Side-chain changes at a minibinder interface with Mpal_0949

The site on Mpal_0949, a UPF0179 protein from Methanosphaerula palustris, posed a mixed chemical problem. Hydrophobic side chains lay among charged residues and exposed backbone groups, so a partner had to cover nonpolar surface while compensating polar atoms for the water they lost. All structures and outcomes were computed rather than measured, with each shift in binding reflecting how a structure prediction model rated that variant's interface.

Target sequence: MAEIKSKVTLIGAMLARPGLEFIYEGELPACEQCKVRKACNNLKVGRKYRVLSIRATVHGCSVHLNGACAVEIVESPMVGLIKADLAIANSRILPDLSCTQSECKSYPLCHPDGVVSGERYMVSEVLGNAPDHCDKGRSLKLVELLPI

Starting 64-residue minibinder: MILAQIKLNGKVYGFLYDKKTKRLYEFIKGESQKLSYNYSAKLDEEEVKEYEKEFNEKIKKLLQ

A model of the two together, with the target as the first chain:
């Protein structure tokens, strides 16, 4: 199913708030000895998540000040630019992240948070034309992407 | 920009905000002096001010 499903993870209690968006950066060496390692590190590196709710459970943690808090999360939809000929609703694409024009106005949309190189995403909606001209002359469309 | 930090049990716990990426990090720094973190939170500068206030209040309580 291409639908976004909620799951439970643990994040630093100092950060946990409903509506928080975060990028999972991977586990730390201290996590290797932790009894809740799998519950805390059940996410994909580089993916973007949003906190839906906070549960009362707090676990002690050597990494997070005041421990780790249980939260319900979903993977966030992403907004980015893709080649116009690929911008077809309900299609699956492999985003092209090869552009190195880091000073381009569109660079954050060509490299959206949560889009990981080499992974496929579903085009859930075609949002419109690119807001700025592409310096490389590409014809781009603004789309919403969902994880698969 | 480091918003707050505290040294506990030989480790430094802290919070750092990068304005360019709008990412807040909760970091830990041990003997290596290199910052380690497993999340970066997406926050506007207004949201960060609320977090910074809370971090500093909680850190003050830990020192008491």
């Amino acid at each position: 199913m291409a639908e976004i499903k909620s799951k439970v993870t643990l994040i630093g209690a100092m950060l946990a708030r409903p509506g928080l968006e975060f990028i999972y950066e991977g586990e730390l060496p201290a996590c290797e000895q932790c009894k809740v390692r799998k519950a805390c590190n059940n996410l994909k590196v580089g993916r973007k998540y949003r906190v839906l709710s906070i549960r009362a459970t707090v676990h002690g943690c050597s990494v997070h000040l005041n421990g780790a808090c249980a939260v319900e999360i979903v993977e966030s939809p992403m907004v980015g630019l893709i080649k116009a000929d690929l911008a077809i609703a309900n299609s699956r694409i492999l985003p092209d992240l090869s552009c190195t024009q880091s000073e381009c106005k569109s660079y954050p949309l060509c490299h959206p948070d949560g889009v990981v190189s080499g992974e496929r995403y579903m085009v859930s909606e075609v949002l419109g034309n690119a807001p700025d001209h592409c310096d490389k002359g590409r014809s781009l469309k603004l789309v919403e992407l969902l994880p698969i | 920009m480091i918003l707050a930090q505290i040294k506990l049990n030989g480790k430094v716990y802290g919070f750092l905000y990068d304005k360019k990426t709008k990412r807040l990090y909760e970091f830990i720094k041990g003997e290596s002096q290199k910052l380690s973190y497993n999340y970066s939170a997406k926050l506007d500068e207004e949201e960060v001010k609320e977090y910074e206030k809370e971090f500093n209040e909680k850190i003050k309580k830990l020192l008491q």

Initially, the binder's fourth strand and the preceding loop paired with the backbone of target E21, I23 and E25. Its other strands reached the target loop from S62 to L65, and its helix lay against target M14, L15 and R17. Each round was compared with the reference, the best design up to that point, and changes were carried forward only where stated.

Round 1 made I28L in the binder's third strand, where isoleucine grazed target L28, S62 and V63. Computed binding was essentially unchanged. Leucine only brushed target S62 and V63, suggesting that branching mattered little at this peripheral position.

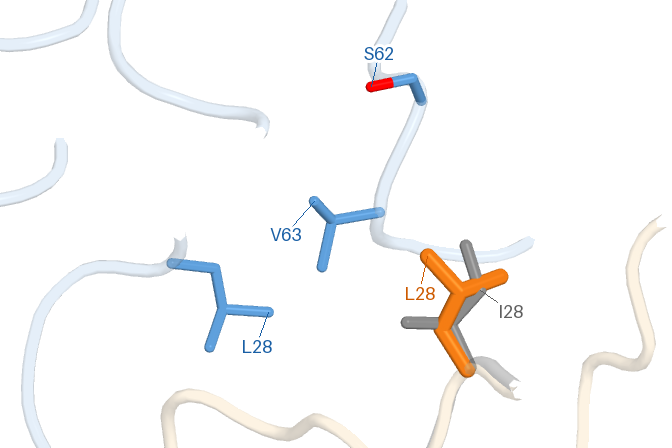
Binder I28L near target L28, S62 and V63, with the old side chain gray, the new one orange and target residues blue. Dashes in these pictures mark polar contacts in a single prediction; the description keeps to bonds found in a majority of the models.

Round 2 introduced E26I in the same strand, replacing a glutamate hydrogen-bonded to target H64 and the backbone of target L65. Computed binding went down sharply. Isoleucine touched target L15 but made neither bond, and may have left those polar groups poorly accommodated.

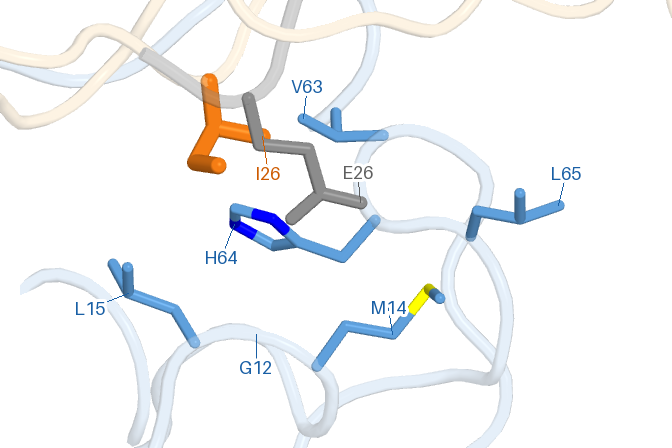
Binder E26I with target L15, H64 and L65.

Round 3 combined Y37H+N38K in the loop before the fourth strand. Tyrosine had rested on target E25, while asparagine had paired with that residue's backbone, touched target L28 and hydrogen-bonded to target H64. The pair was strongly favored by the calculation and became the reference. Histidine hydrogen-bonded to target E25. Lysine kept the backbone pairing, lay along target L28, C31 and V63, and hydrogen-bonded to target N41. Either new polar contact could have helped, but this round did not separate them.

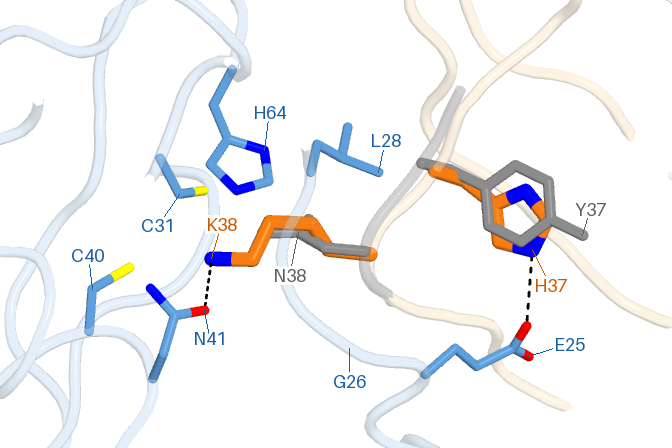
Binder Y37H+N38K with target E25, L28, C31 and N41.

Round 4 tested S36Q+Y39I. The loop serine had touched target L28, and the fourth-strand tyrosine had contacted target I11, F22, Y24 and H64 while hydrogen-bonding to the backbone of target L10. Computed binding went up slightly, and both changes were kept. Glutamine still touched target L28, while isoleucine sat among target I11, L15, F22 and Y24. Its nonpolar fit may have offset the lost hydrogen bond.

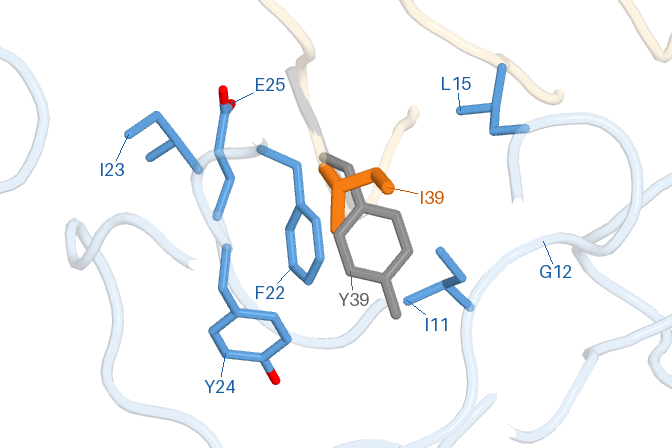
Binder Y39I among target I11, L15, F22 and Y24.

In round 5, E26M+K38N replaced the glutamate bonded to target H64 and L65 and the lysine reaching target C31 and N41. The combination was predicted to impair binding. Methionine contacted target G12, L15 and H64 without hydrogen bonds, and asparagine fell short of target C31 and N41. The combined loss of polar contacts was a plausible cause.

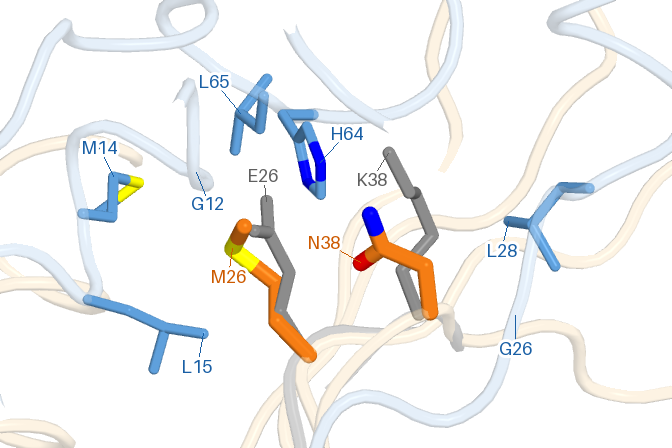
Binder E26M+K38N with target G12, L15, L28 and H64.

Round 6 placed I39D+A41L in the fourth strand, where isoleucine occupied the hydrophobic patch around target F22 and alanine touched target L20. The calculation disfavored the pair. Leucine reached target L15, L20 and F22, but aspartate retained only target F22. Placing a carboxylate on nonpolar surface probably cost more than leucine could recover.

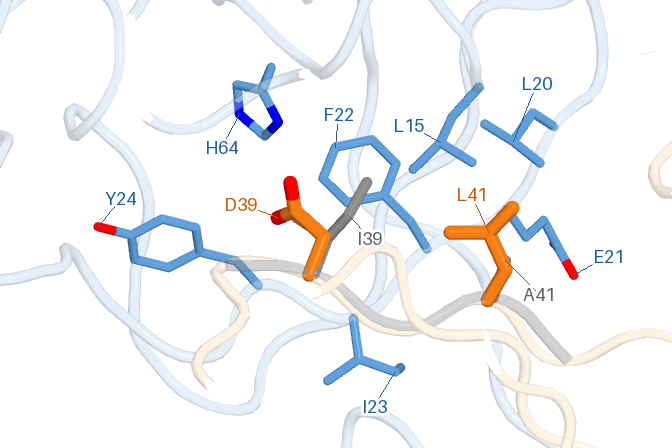
Binder I39D+A41L with target L15, L20 and F22.

Round 7 altered the helix with F55G+K58L. Phenylalanine had covered target M14 and L15, and lysine had touched target M14 and N66. Computed binding held roughly steady. Glycine gave up nearly all contact, whereas leucine met target M14, L65 and N66, so the two effects may have canceled.

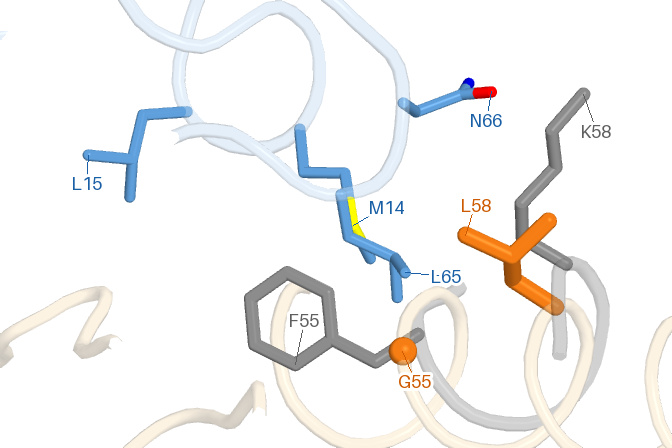
Binder F55G+K58L with target M14, L15, L65 and N66.

Round 8 made I39F+Y51F, replacing the isoleucine in the hydrophobic patch and a helix tyrosine that lay against target L15 and R17 and hydrogen-bonded to the backbone of the former. Computed binding fell steeply. Binder F39 contacted target I11, F22, Y24 and H64, while binder F51 kept its neighbors but lost the bond. Binder Y13 also lost its bond to target S62. Since position 39 had already accommodated a ring, the missing hydroxyl at position 51 was a reasonable but unproven explanation.

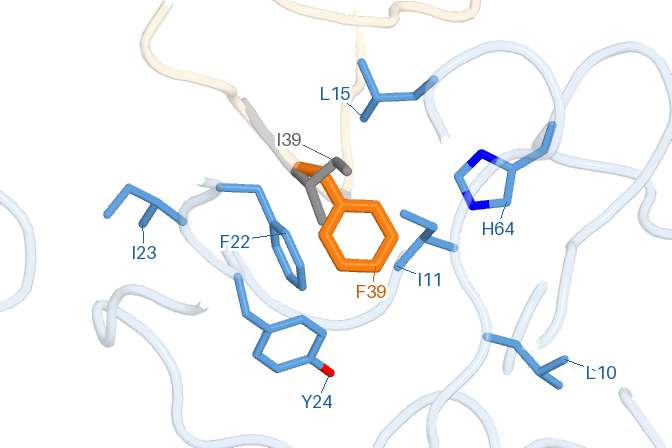
Binder I39F with target I11, F22, Y24 and H64.

Round 9 applied R23K to a third-strand arginine that formed a salt bridge with target D113. The calculation showed no clear preference. Lysine preserved the bridge, suggesting that either positive side chain could serve.

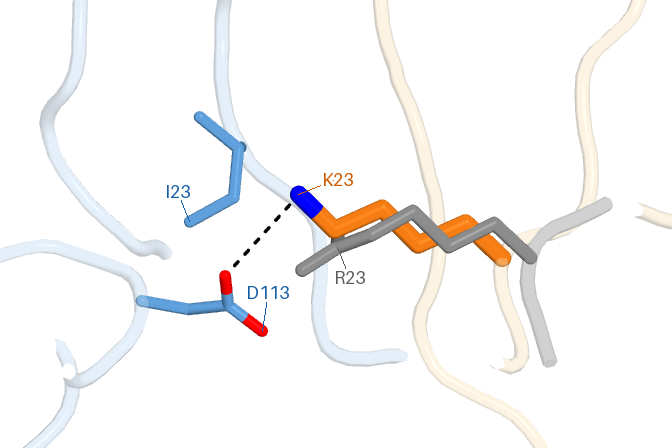
Binder R23K beside target I23 and D113.

Round 10 paired K38M+Y51E, replacing the side chains that hydrogen-bonded to target N41 and the backbone of target L15, respectively. Computed binding went down. Methionine spread over target L28, C31, V63 and H64, and glutamate formed a salt bridge with target R17. These contacts apparently did not make up for the lost hydrogen bonds and aromatic cover of target L15.

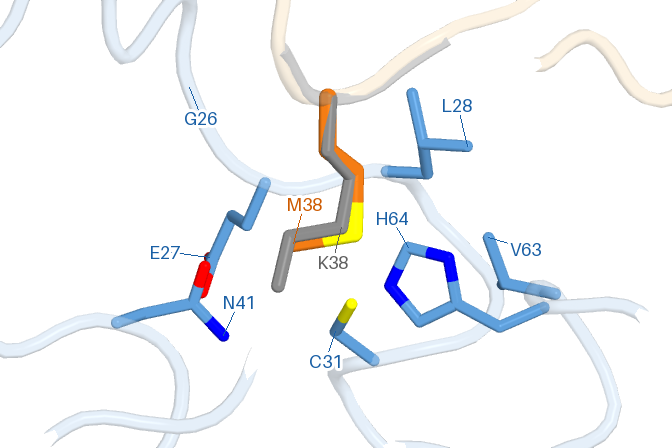
Binder K38M with target L28, C31, N41, V63 and H64.

In round 11, E26V+K58N changed the glutamate bonded to target H64 and L65 and the lysine beside target M14 and N66. Predicted binding stayed about level. Valine merely touched target H64, while asparagine gained a hydrogen bond to target N66. That bond may have compensated, or valine may have fitted better than isoleucine had. In either case, the glutamate's hydrogen bonds were not indispensable in the model.

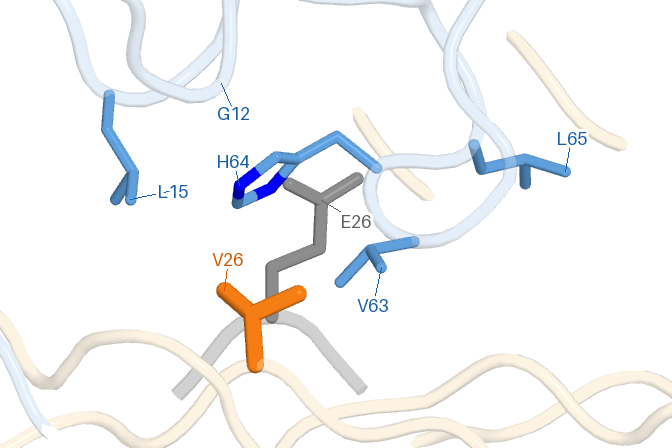
Binder E26V with target L15, H64 and L65.

Round 12 made K58E alone, reversing the charge next to target M14 and N66. The change was predicted to improve binding slightly and entered the reference. Glutamate kept both contacts and added a hydrogen bond to target N66, probably because a carboxylate can accept a bond from an amide, which lysine's side chain cannot.

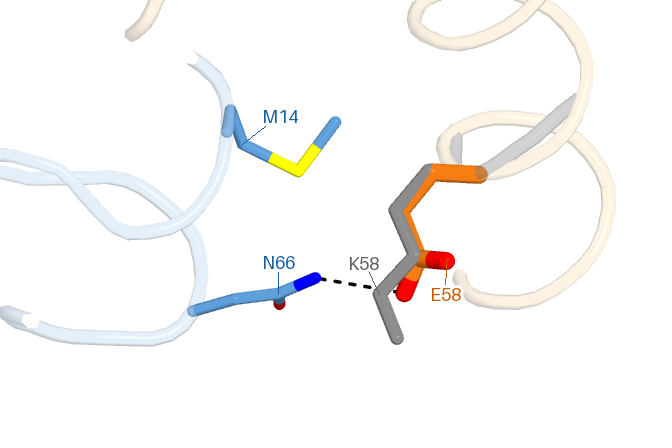
Binder K58E beside target M14 and N66.

Round 13 combined R23K+I39Y, at the salt bridge to target D113 and the patch around target F22. Computed binding hardly moved. Lysine held the bridge, and tyrosine retained isoleucine's partners while regaining target H64 and the backbone bond to target L10. The patch seemed to accept either a branched aliphatic residue or a ring with a satisfied hydroxyl.

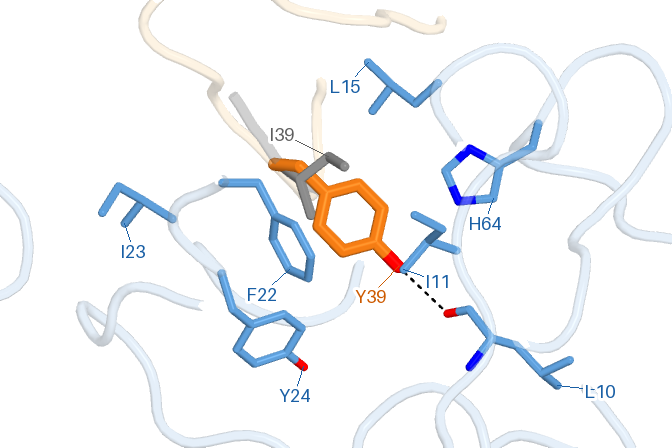
Binder I39Y with target L10, I11, F22, Y24 and H64.

Round 14 introduced L35P at a loop position with no persistent target contact. The change was about neutral in the calculation. Proline likewise made no lasting contact, and the loop appeared to tolerate its restricted backbone.

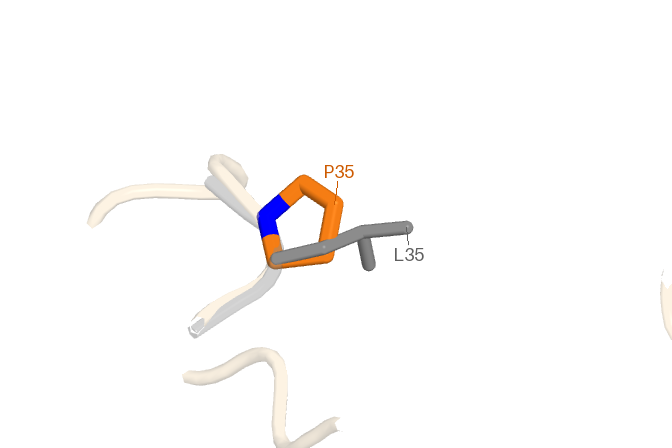
Binder L35P, with no target residue near enough to be drawn.

Round 15 tested K38N alone, removing the lysine that reached target L28, C31 and N41. Computed binding remained much the same. Asparagine kept only the contact with target L28 and the backbone pairing with target E25. Lysine's extra reach thus looked dispensable here, hinting that Y37H mattered in round 3, although that change was never isolated.

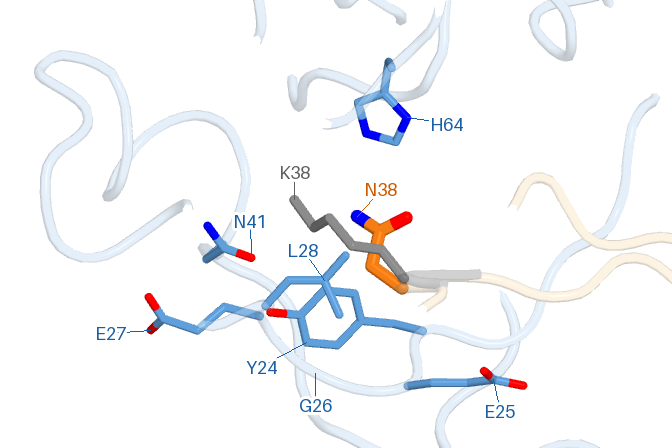
Binder K38N with target E25, L28 and N41.

Round 16 made K11L in the second strand, where lysine only skimmed target S62. No appreciable effect on binding was predicted. Leucine was equally marginal, consistent with a position at the edge of the interface.

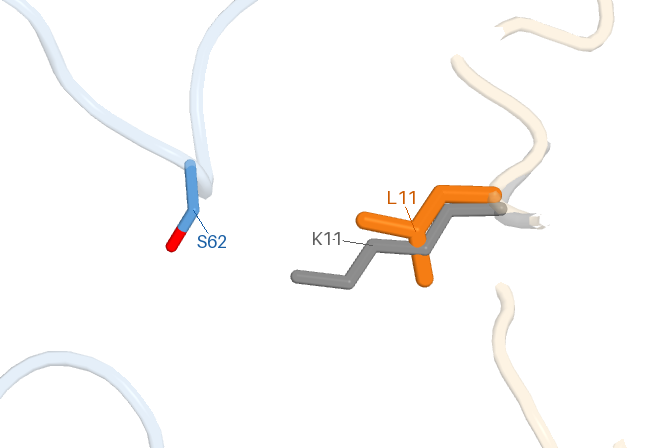
Binder K11L near target S62.

Round 17 joined K38N+E58N, replacing the hydrogen-bond partners of target N41 and N66. The pair was disfavored by the calculation. Binder N38 lost target C31 and N41, while binder N58 still bonded to target N66 but no longer packed against it. Binder I6 and F15 also lost contact with target L65. Because K38N alone had been neutral, the cost probably came from E58N or from the two changes acting together.

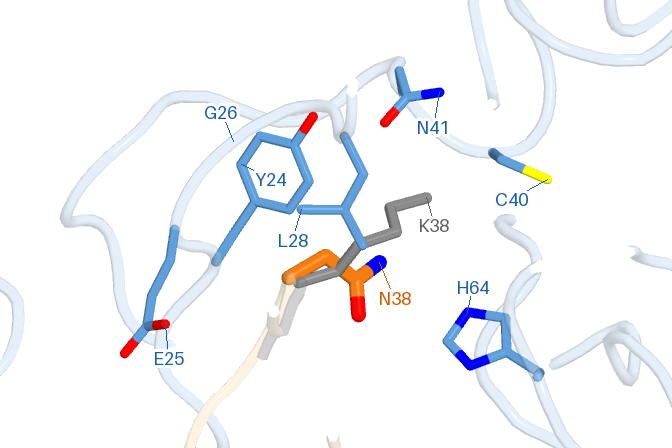
Binder K38N with target E25, L28, C40 and N41.

The best design was the reference established in round 12, carrying S36Q+Y37H+N38K+Y39I+K58E. Its computed binding was far above that of the start, and its interface was predicted with confidence.

Final sequence: MILAQIKLNGKVYGFLYDKKTKRLYEFIKGESQKLQHKISAKLDEEEVKEYEKEFNEEIKKLLQ

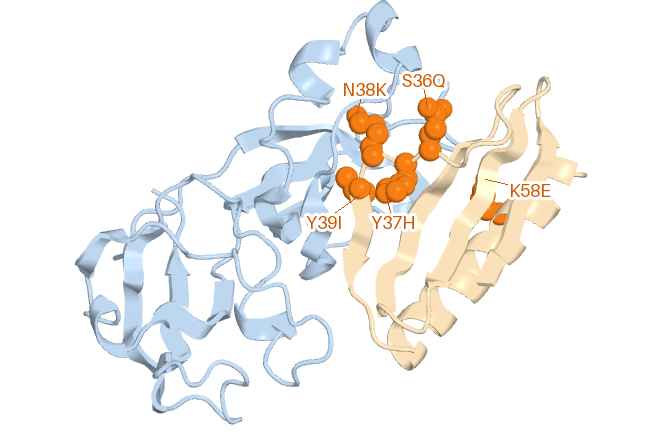
The final complex, with the target pale blue, the binder pale orange and side chains that differ from the start as orange spheres.

Overall, the predictions favored a binder that paired its backbone at positions 38 and 40 with target E25 and I23 and placed isoleucine or tyrosine at position 39, against target I11, L15, F22 and Y24. The largest predicted gain came from binder H37 and K38 together, hydrogen-bonded to target E25 and N41, though asparagine could replace that lysine as a lone change. The favored design also had glutamate at position 26 for target H64 and the L65 backbone, tyrosine at position 51 for the target L15 backbone and, with a smaller benefit, glutamate at position 58 for target N66. Either arginine or lysine at position 23 served target D113. Binder I6, Y13, F15 and L62 covered target L65, and binder E50 and E54 paired with target R17, but none of these was varied.

The calculations argued against isoleucine at position 26 and, on evidence from paired changes only, against methionine there, aspartate or phenylalanine at position 39, loss of tyrosine at position 51, and asparagine at both 38 and 58. They were largely indifferent to the changes tried at peripheral binder positions 11, 28 and 35.